Editing a nanobody against a Tol-pal system-associated acyl-CoA thioesterase

Target, the thioesterase from Pseudomonadota: MTEYRLPLRVYIEDTDAGGIVYYVNYLKYFERARTELIRALGIDKTAVMDDGSVFVVTSASIDYEAPARLDDQLEAIATVVRSGAAMIEFDQAVMRADEVLARGTVKVALTNGATGRPKRMPKTLRERLTGQR

Starting nanobody binder, numbered sequentially along the chain: QVQLQESGGGLVQAGSSLRLACAATGSISDFNIVGWYRQAPGKQRGMVAIIFNGGSTHYADSVKGRFTISRDNAKNTVYLQMNSLKPEDTATYYCHALRVRLVLNLPDERDYWGQGTQVTVSS

Computed backbone of the complex, before any changes:
């Protein structure tokens, strides 16, 4: 199972006047975890790959269960649950220790950055996404 | 288009109960979080109670055990049951709904506020 757990701390810039993390920021935490998962699979520049390819989100859902607060230590988690020739489906969560704060599902597709058309992932990346060779 | 309308406010004596309702026009099922905020004169607006789309709830410490948030999806309405009211609960109460999604792959949030309903608790 291919999974990445990104430790992060909540800073004041992430929070509203009451010290609660803005709920939109959980989507940013999700994105960071996906980026680091792909980097850990050997793709050094993940925002725009060396050949100009770009991962784009094609669908996303998020359910919230409890708020995060200033100074909390969190983990943002991305787990590959399905992959195809040009797409990856992630289950994602934000955790505070053993407490789930948010859960979601995110699908991404590899695209040609210039044309926006779907693009097949390199074989090495596809093999690594399955947690094996 | 979503519009939020609060009702149920008023003047009551300490120890009384009130039930606020927030009726939404349009589709409230699109919102990740719905809740109640309050603002007393000279104070900042603060969270009172929120209910997440999965059903979990969260309360300000000052109201825990006295207030209960709930929603009725069939009526597209969110309620705040306020028991054991204190003079410190005097405020304008606002309904709030928040939608979080990606727009063109960028995180986006849209929030909607009601016009507010006054709650006054006398000793």
């Amino acid at each position: 199972m291919t999974e990445y757990r990104l430790p992060l701390r909540v800073y004041i810039e992430d929070t509203d006047a009451g010290g609660i993390v803005y709920y939109v920021n959980y989507l940013k935490y999700f994105e960071r975890a996906r980026t680091e998962l792909i980097r850990a699979l050997g793709i050094d520049k993940t925002a725009v790959m060396d050949d100009g390819s770009v991962f784009v989100v094609t669908s996303a859902s998020i359910d919230y269960e409890a708020p995060a607060r200033l100074d909390d230590q969190l983990e943002a988690i991305a787990t590959v649950v399905r992959s195809g020739a040009a797409m990856i489906e992630f289950d994602q969560a934000v955790m505070r220790a053993d407490e789930v704060l948010a859960r979601g599902t995110v699908k991404v597709a590899l695209t040609n950055g210039a044309t926006g058309r779907p693009k097949r992932m390199p074989k090495t990346l596809r093999e690594r996404l399955t947690g094996q060779r | 288009q979503v519009q939020l309308q609060e009702s149920g406010g008023g003047l009551v004596q300490a120890g009384s109960s009130l039930r606020l309702a927030c009726a939404a026009t349009g589709s409230i099922s699109d919102f990740n979080i719905v809740g109640w905020y309050r603002q007393a004169p000279g104070k900042q607006r603060g969270m009172v109670a929120i209910i997440f789309n999965g059903g979990s709830t969260h309360y300000a410490d000052s109201v825990k055990g006295r207030f209960t948030i709930s929603r009725d999806n069939a009526k597209n309405t969110v309620y705040l049951q306020m028991n054991s009211l204190k003079p410190e609960d005097t405020a304008t109460y606002y309904c709030h709904a928040l939608r979080v999604r990606l727009v063109l792959n960028l995180p986006d949030e849209r929030d909607y506020w009601g016009q507010g309903t006054q709650v006054t608790v006398s000793s």

Structures and outcomes alike are computed predictions, with nothing measured in the lab.

1. Problem: Would leucine in place of Val100 and threonine in place of Leu102, both in CDR3, likely compromise the binder's hold? Solution: Yes, probably severely. Val100 packs against target Tyr23, Val24, Leu27 and Tyr64, and Leu102 against target Leu27, Val57 and Ala60. The candidate has no reliable placement. Crowding at position 100 is one possible cause, but neither edit is tested alone.

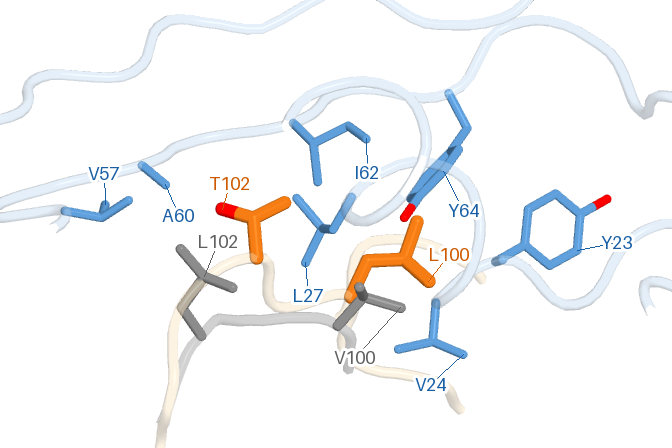
Leu100 and Thr102 overlaid on the parent pose near target Tyr23, Leu27 and Val57, with old side chains gray, new ones orange and target residues blue. Only one of the repeated predictions is pictured each time, with dashes for its possible hydrogen bonds; only those that persist from model to model count as bonds in the text.

2. Problem: Characterise the predicted binding outcome of threonine in place of Leu98 and valine in place of Arg101, in CDR3. Solution: Greatly impaired binding is predicted. Leu98 lies against target Tyr23, while Arg101 only grazes target Leu27. No dependable pose emerges, perhaps because a polar hydroxyl suits the tyrosine contact poorly.

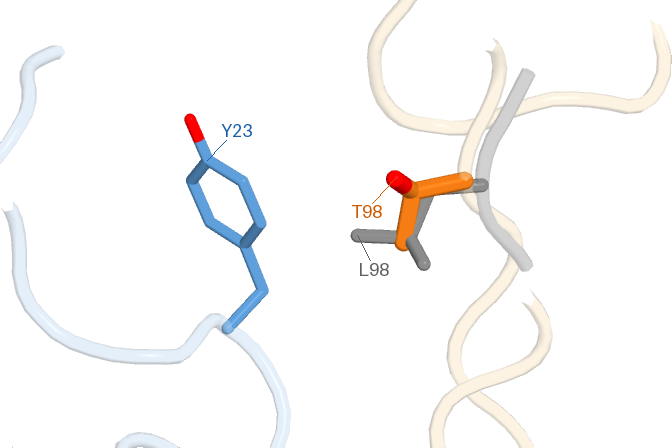
Thr98 with target Tyr23.

3. Problem: Classify the candidate with lysine in place of Ile50 and of Asn53 (CDR2), and aspartate in place of Pro107 (CDR3), as affinity-enhancing, affinity-reducing or neutral. Solution: Strongly affinity-reducing, by prediction. Ile50 skims target Tyr23, Asn53 hydrogen-bonds to target Asp63, and Pro107 rests on target Leu27 and Lys28. The new charges might seem to complement Asp63 and Lys28, yet no convincing complex forms.

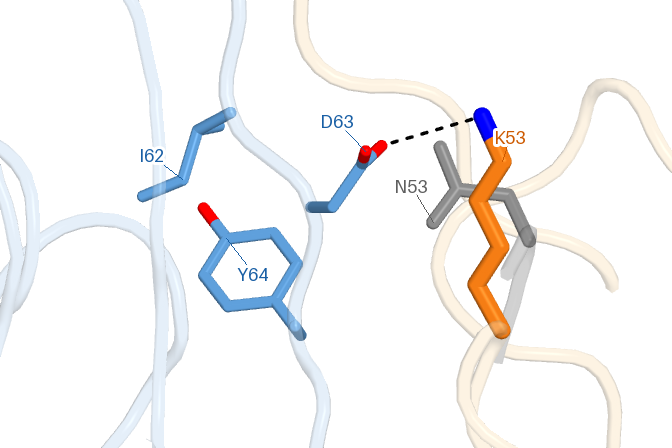
Lys53 with target Ile62, Asp63 and Tyr64.

4. Problem: Would aspartate in place of Leu98 and arginine in place of Pro107 likely weaken the binder's grip? Solution: Yes, probably by a wide margin. Charges replace the nonpolar CDR3 side chains that meet target Tyr23, Leu27 and Lys28, and the pose becomes uncertain. Burying charge is costly, and Arg107 might also repel target Lys28.

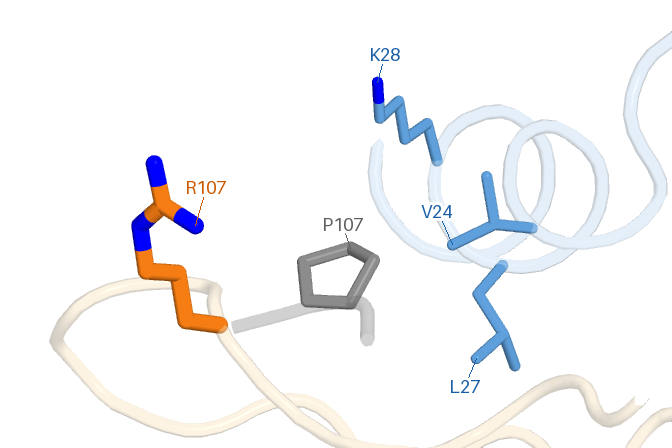
Arg107 overlaid on the parent pose near target Val24, Leu27 and Lys28.

5. Problem: Characterise the expected binding with lysine in place of Phe52 (CDR2), methionine in place of Asn105 and proline in place of Glu109 (both CDR3). Solution: Severely impaired binding is expected. Phe52 covers target Tyr23 and Tyr64 through Pro67, while Asn105 and Glu109 hydrogen-bond to the backbone of target Val57 and Val24, respectively. With all these contacts disturbed together, the lack of a trustworthy pose cannot be traced to one edit.

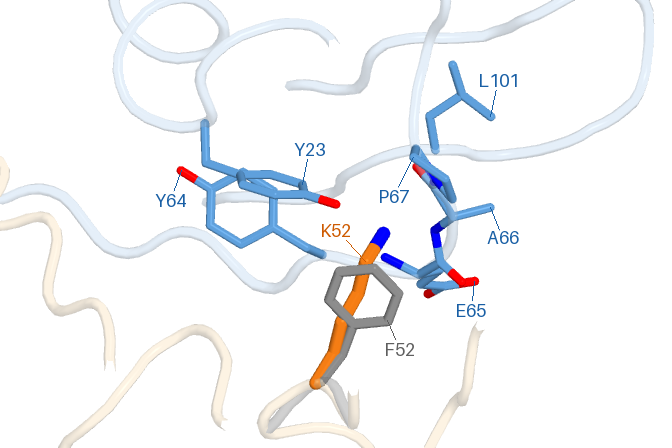
Lys52 overlaid on the parent pose near target Tyr23, Tyr64 and Pro67.

6. Problem: Classify the affinity effect of methionine in place of both Phe52 and Arg101. Solution: Affinity-enhancing, by prediction. Met52 keeps phenylalanine's contacts, and Met101 still only brushes target Leu27. Binder Asn53 gains hydrogen bonds to the backbone of target Ile62 and Tyr64, and binder Gly54 pairs backbones with that tyrosine. Binder Ser56 loses packing on target Glu65, as does binder Leu102 on target Leu27 and Ala60. Flexible methionine may let CDR2 settle against the target strand, though neither edit is isolated. Both enter the parent sequence.

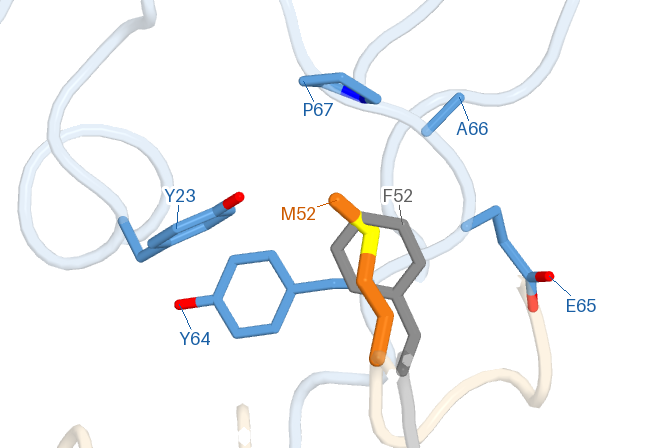
Met52 with target Tyr23 and Tyr64 through Pro67.

7. Problem: Would leucine in place of Ile50 and methionine in place of Pro107 likely loosen the hold? Solution: Yes, probably drastically. Ile50 has little contact to lose, whereas Pro107 sits against the target helix at Leu27 and Lys28. The candidate cannot be placed with confidence, possibly because CDR3 loses proline's rigidity.

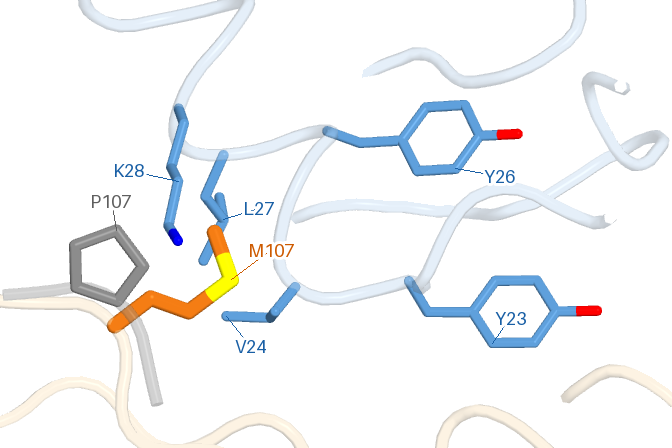
Met107 overlaid on the parent pose near target Val24, Leu27 and Lys28.

8. Problem: Characterise the predicted binding with glycine in place of Ser56 and tyrosine in place of His58 (CDR2), plus valine in place of Leu98. Solution: Improved binding is predicted. His58 has no persistent contact in this parent, but Tyr58 reaches target Pro67 and Arg69, hydrogen-bonding to the arginine. Gly56 gives up serine's bond to the backbone of target Glu65. Val98 still meets target Tyr23, which binder Met52 leaves. Tyrosine's longer reach plausibly helps, though credit cannot be divided. All three edits join the parent sequence.

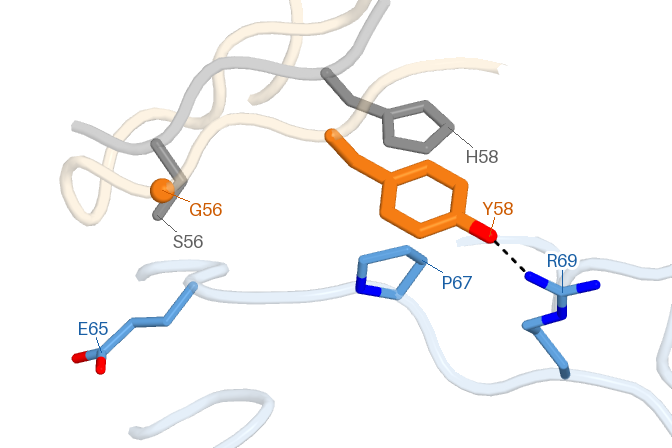
Tyr58 and Gly56 with target Glu65, Pro67 and Arg69.

9. Problem: Classify the affinity effect of leucine in place of Asn32 (CDR1) and histidine in place of Glu109. Solution: Predicted to be sharply affinity-reducing. Leu32 still packs on target Tyr64 but cannot make asparagine's hydrogen bond to the backbone of target Ile62. His109 keeps only packing on target Val24, losing glutamate's bonds to the backbone of target Tyr23 and Val24. Those bonds probably help anchor both loops.

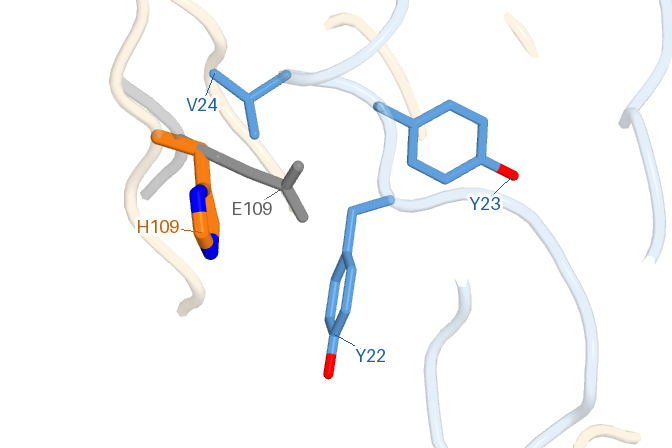
His109 with target Tyr22, Tyr23 and Val24.

10. Problem: Would tyrosine in place of Asn53 and aspartate in place of Gly56 likely compromise the hold? Solution: Yes, probably badly. Asn53 hydrogen-bonds to target Asp63 and the backbone of target Ile62 and Tyr64, while Gly56 lightly touches target Tyr64 and Glu65. No credible pose remains. A bulky ring is unlikely to reproduce that network, and Asp56 may repel target Glu65.

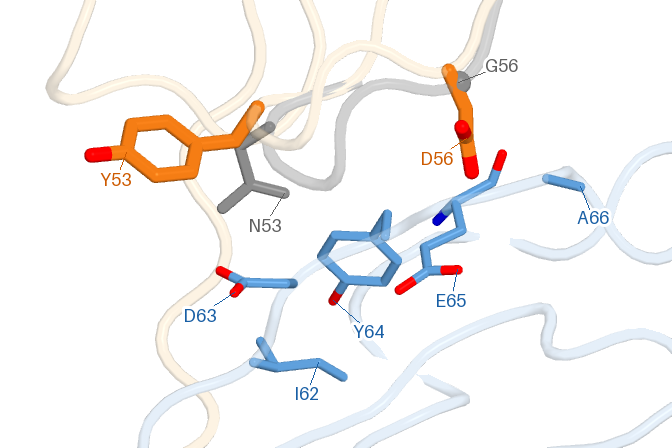
Tyr53 and Asp56 overlaid on the parent pose near target Ile62 through Ala66.

11. Problem: Characterise the expected binding with tyrosine in place of Asn53 and leucine in place of Gly54, in CDR2. Solution: Heavily impaired binding is expected. Asn53's network is again disturbed, along with the glycine that pairs backbones with target Tyr64. The binder's position becomes uncertain, perhaps because this close approach leaves little room for large side chains.

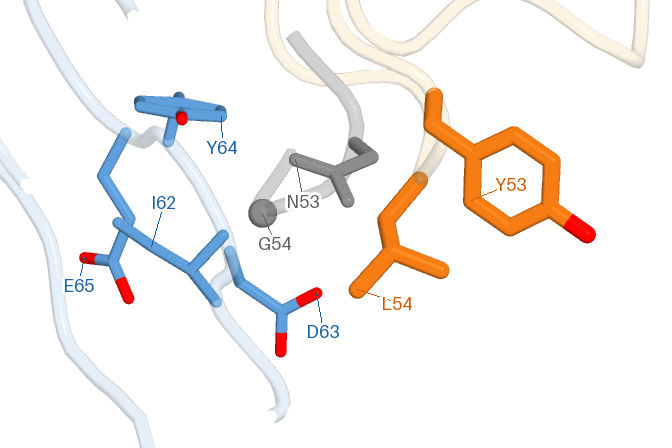
Tyr53 and Leu54 with target Ile62 through Glu65.

12. Problem: Classify the affinity effect of phenylalanine in place of Asn53 and methionine in place of Tyr58. Solution: Strongly affinity-reducing, by prediction. Neither new side chain can reproduce the old hydrogen bonds, around target Asp63 and to target Arg69. No reliable complex emerges, suggesting that nonpolar bulk is a poor substitute here.

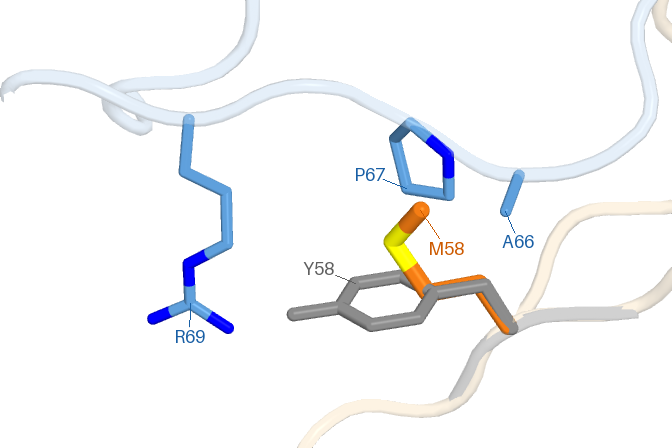
Met58 overlaid on the parent pose near target Ala66, Pro67 and Arg69.

13. Problem: Would leucine in place of both Ile33 (CDR1) and Gly56, with aspartate in place of Glu109, likely weaken the grip? Solution: Yes, probably greatly. Ile33 nestles against target Tyr23 and Tyr64, and Gly56 lies beside target Glu65. The candidate finds no dependable pose. Either leucine may fit poorly, or the shorter aspartate may miss the backbone of target Tyr23 and Val24.

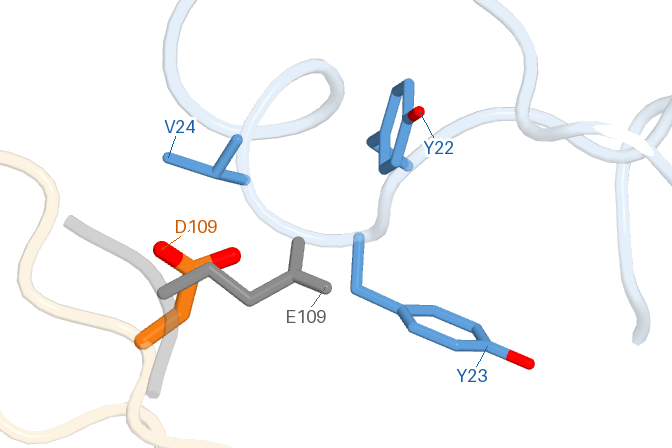
Asp109 overlaid on the parent pose near target Tyr22, Tyr23 and Val24.

14. Problem: Characterise the predicted binding with phenylalanine in place of Pro107 and methionine in place of Asp108, in CDR3. Solution: Impaired binding is predicted. Phe107 keeps target Leu27 but trades target Lys28 for Val57 and Ala60, while binder Asn105 loses its packing on that valine. Met108, like aspartate, only skims target Val24. The large ring may unsettle the loop despite its new contacts.

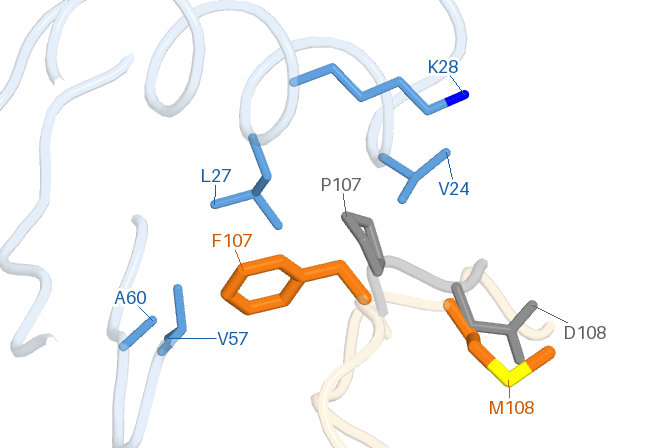
Phe107 and Met108 with target Val24, Leu27, Lys28, Val57 and Ala60.

15. Problem: Classify the affinity effect of leucine in place of Asn32 and threonine in place of Gly54. Solution: Predicted to be severely affinity-reducing. Thr54 still bonds to the backbone of target Tyr64 and adds packing on target Asp63 and Glu65. However, binder positions 32 and 53 both lose their hydrogen bonds to target Ile62, which the extra packing apparently cannot offset.

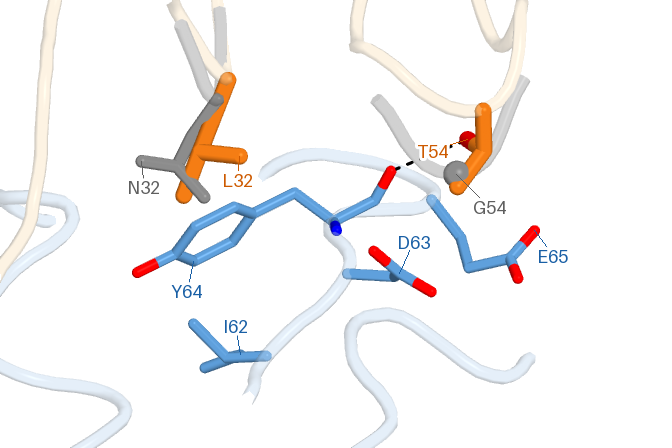
Thr54 and Leu32 with target Ile62 through Glu65.

16. Problem: Would leucine in place of Ile50 and glutamate in place of Leu102 likely compromise the hold? Solution: Unlikely; the hold would probably tighten. Leu50 grazes target Ile20 as well as Tyr23, and Glu102 retains leucine's contact with target Val57. Binder Asn105 gains a hydrogen bond to the backbone of target Phe55 but loses packing on Val57, and binder Pro107 picks up target Val24. CDR3 may seat better, though the contacts do not show why. Leu50's tolerance here points to Met107 as the likelier problem in candidate 7. Both edits are kept.

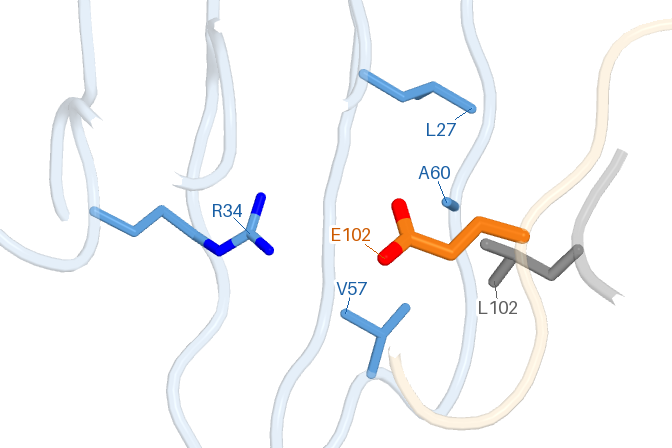
Glu102 with target Leu27, Arg34, Val57 and Ala60.

The best design overall, predicted to bind far better than the start, combines candidates 6, 8 and 16: QVQLQESGGGLVQAGSSLRLACAATGSISDFNIVGWYRQAPGKQRGMVALIMNGGGTYYADSVKGRFTISRDNAKNTVYLQMNSLKPEDTATYYCHAVRVMEVLNLPDERDYWGQGTQVTVSS

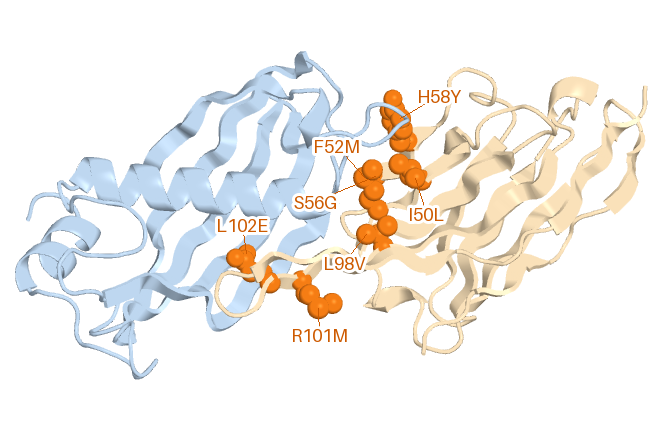
The final complex, with the target pale blue, the binder pale orange and side chains that differ from the start as orange spheres.

The predictions favor compact polar groups along the target's Ile62 to Tyr64 strand: binder Asn32 and Asn53, with Gly54 allowing a close backbone approach. Binder Asn105 bonds to the backbone of target Phe55 and Val57, and binder Glu109 to that of target Tyr23 and Val24.

Target Tyr23, Leu27 and Tyr64 appear to want modest nonpolar partners, supplied by binder Ile33, Val98, Val100 and Pro107. Target Pro67 suits flexible binder Met52 and aromatic Tyr58, which also hydrogen-bonds to target Arg69. Binder position 102 tolerates a charge.

Because edits come in groups, single-position preferences remain inferences. On that basis, the predictions favor avoiding bulk at binder positions 53, 54 and 56, polarity at 98, replacement of Pro107, and edits that sacrifice hydrogen bonds from Asn32, Asn53 or Glu109.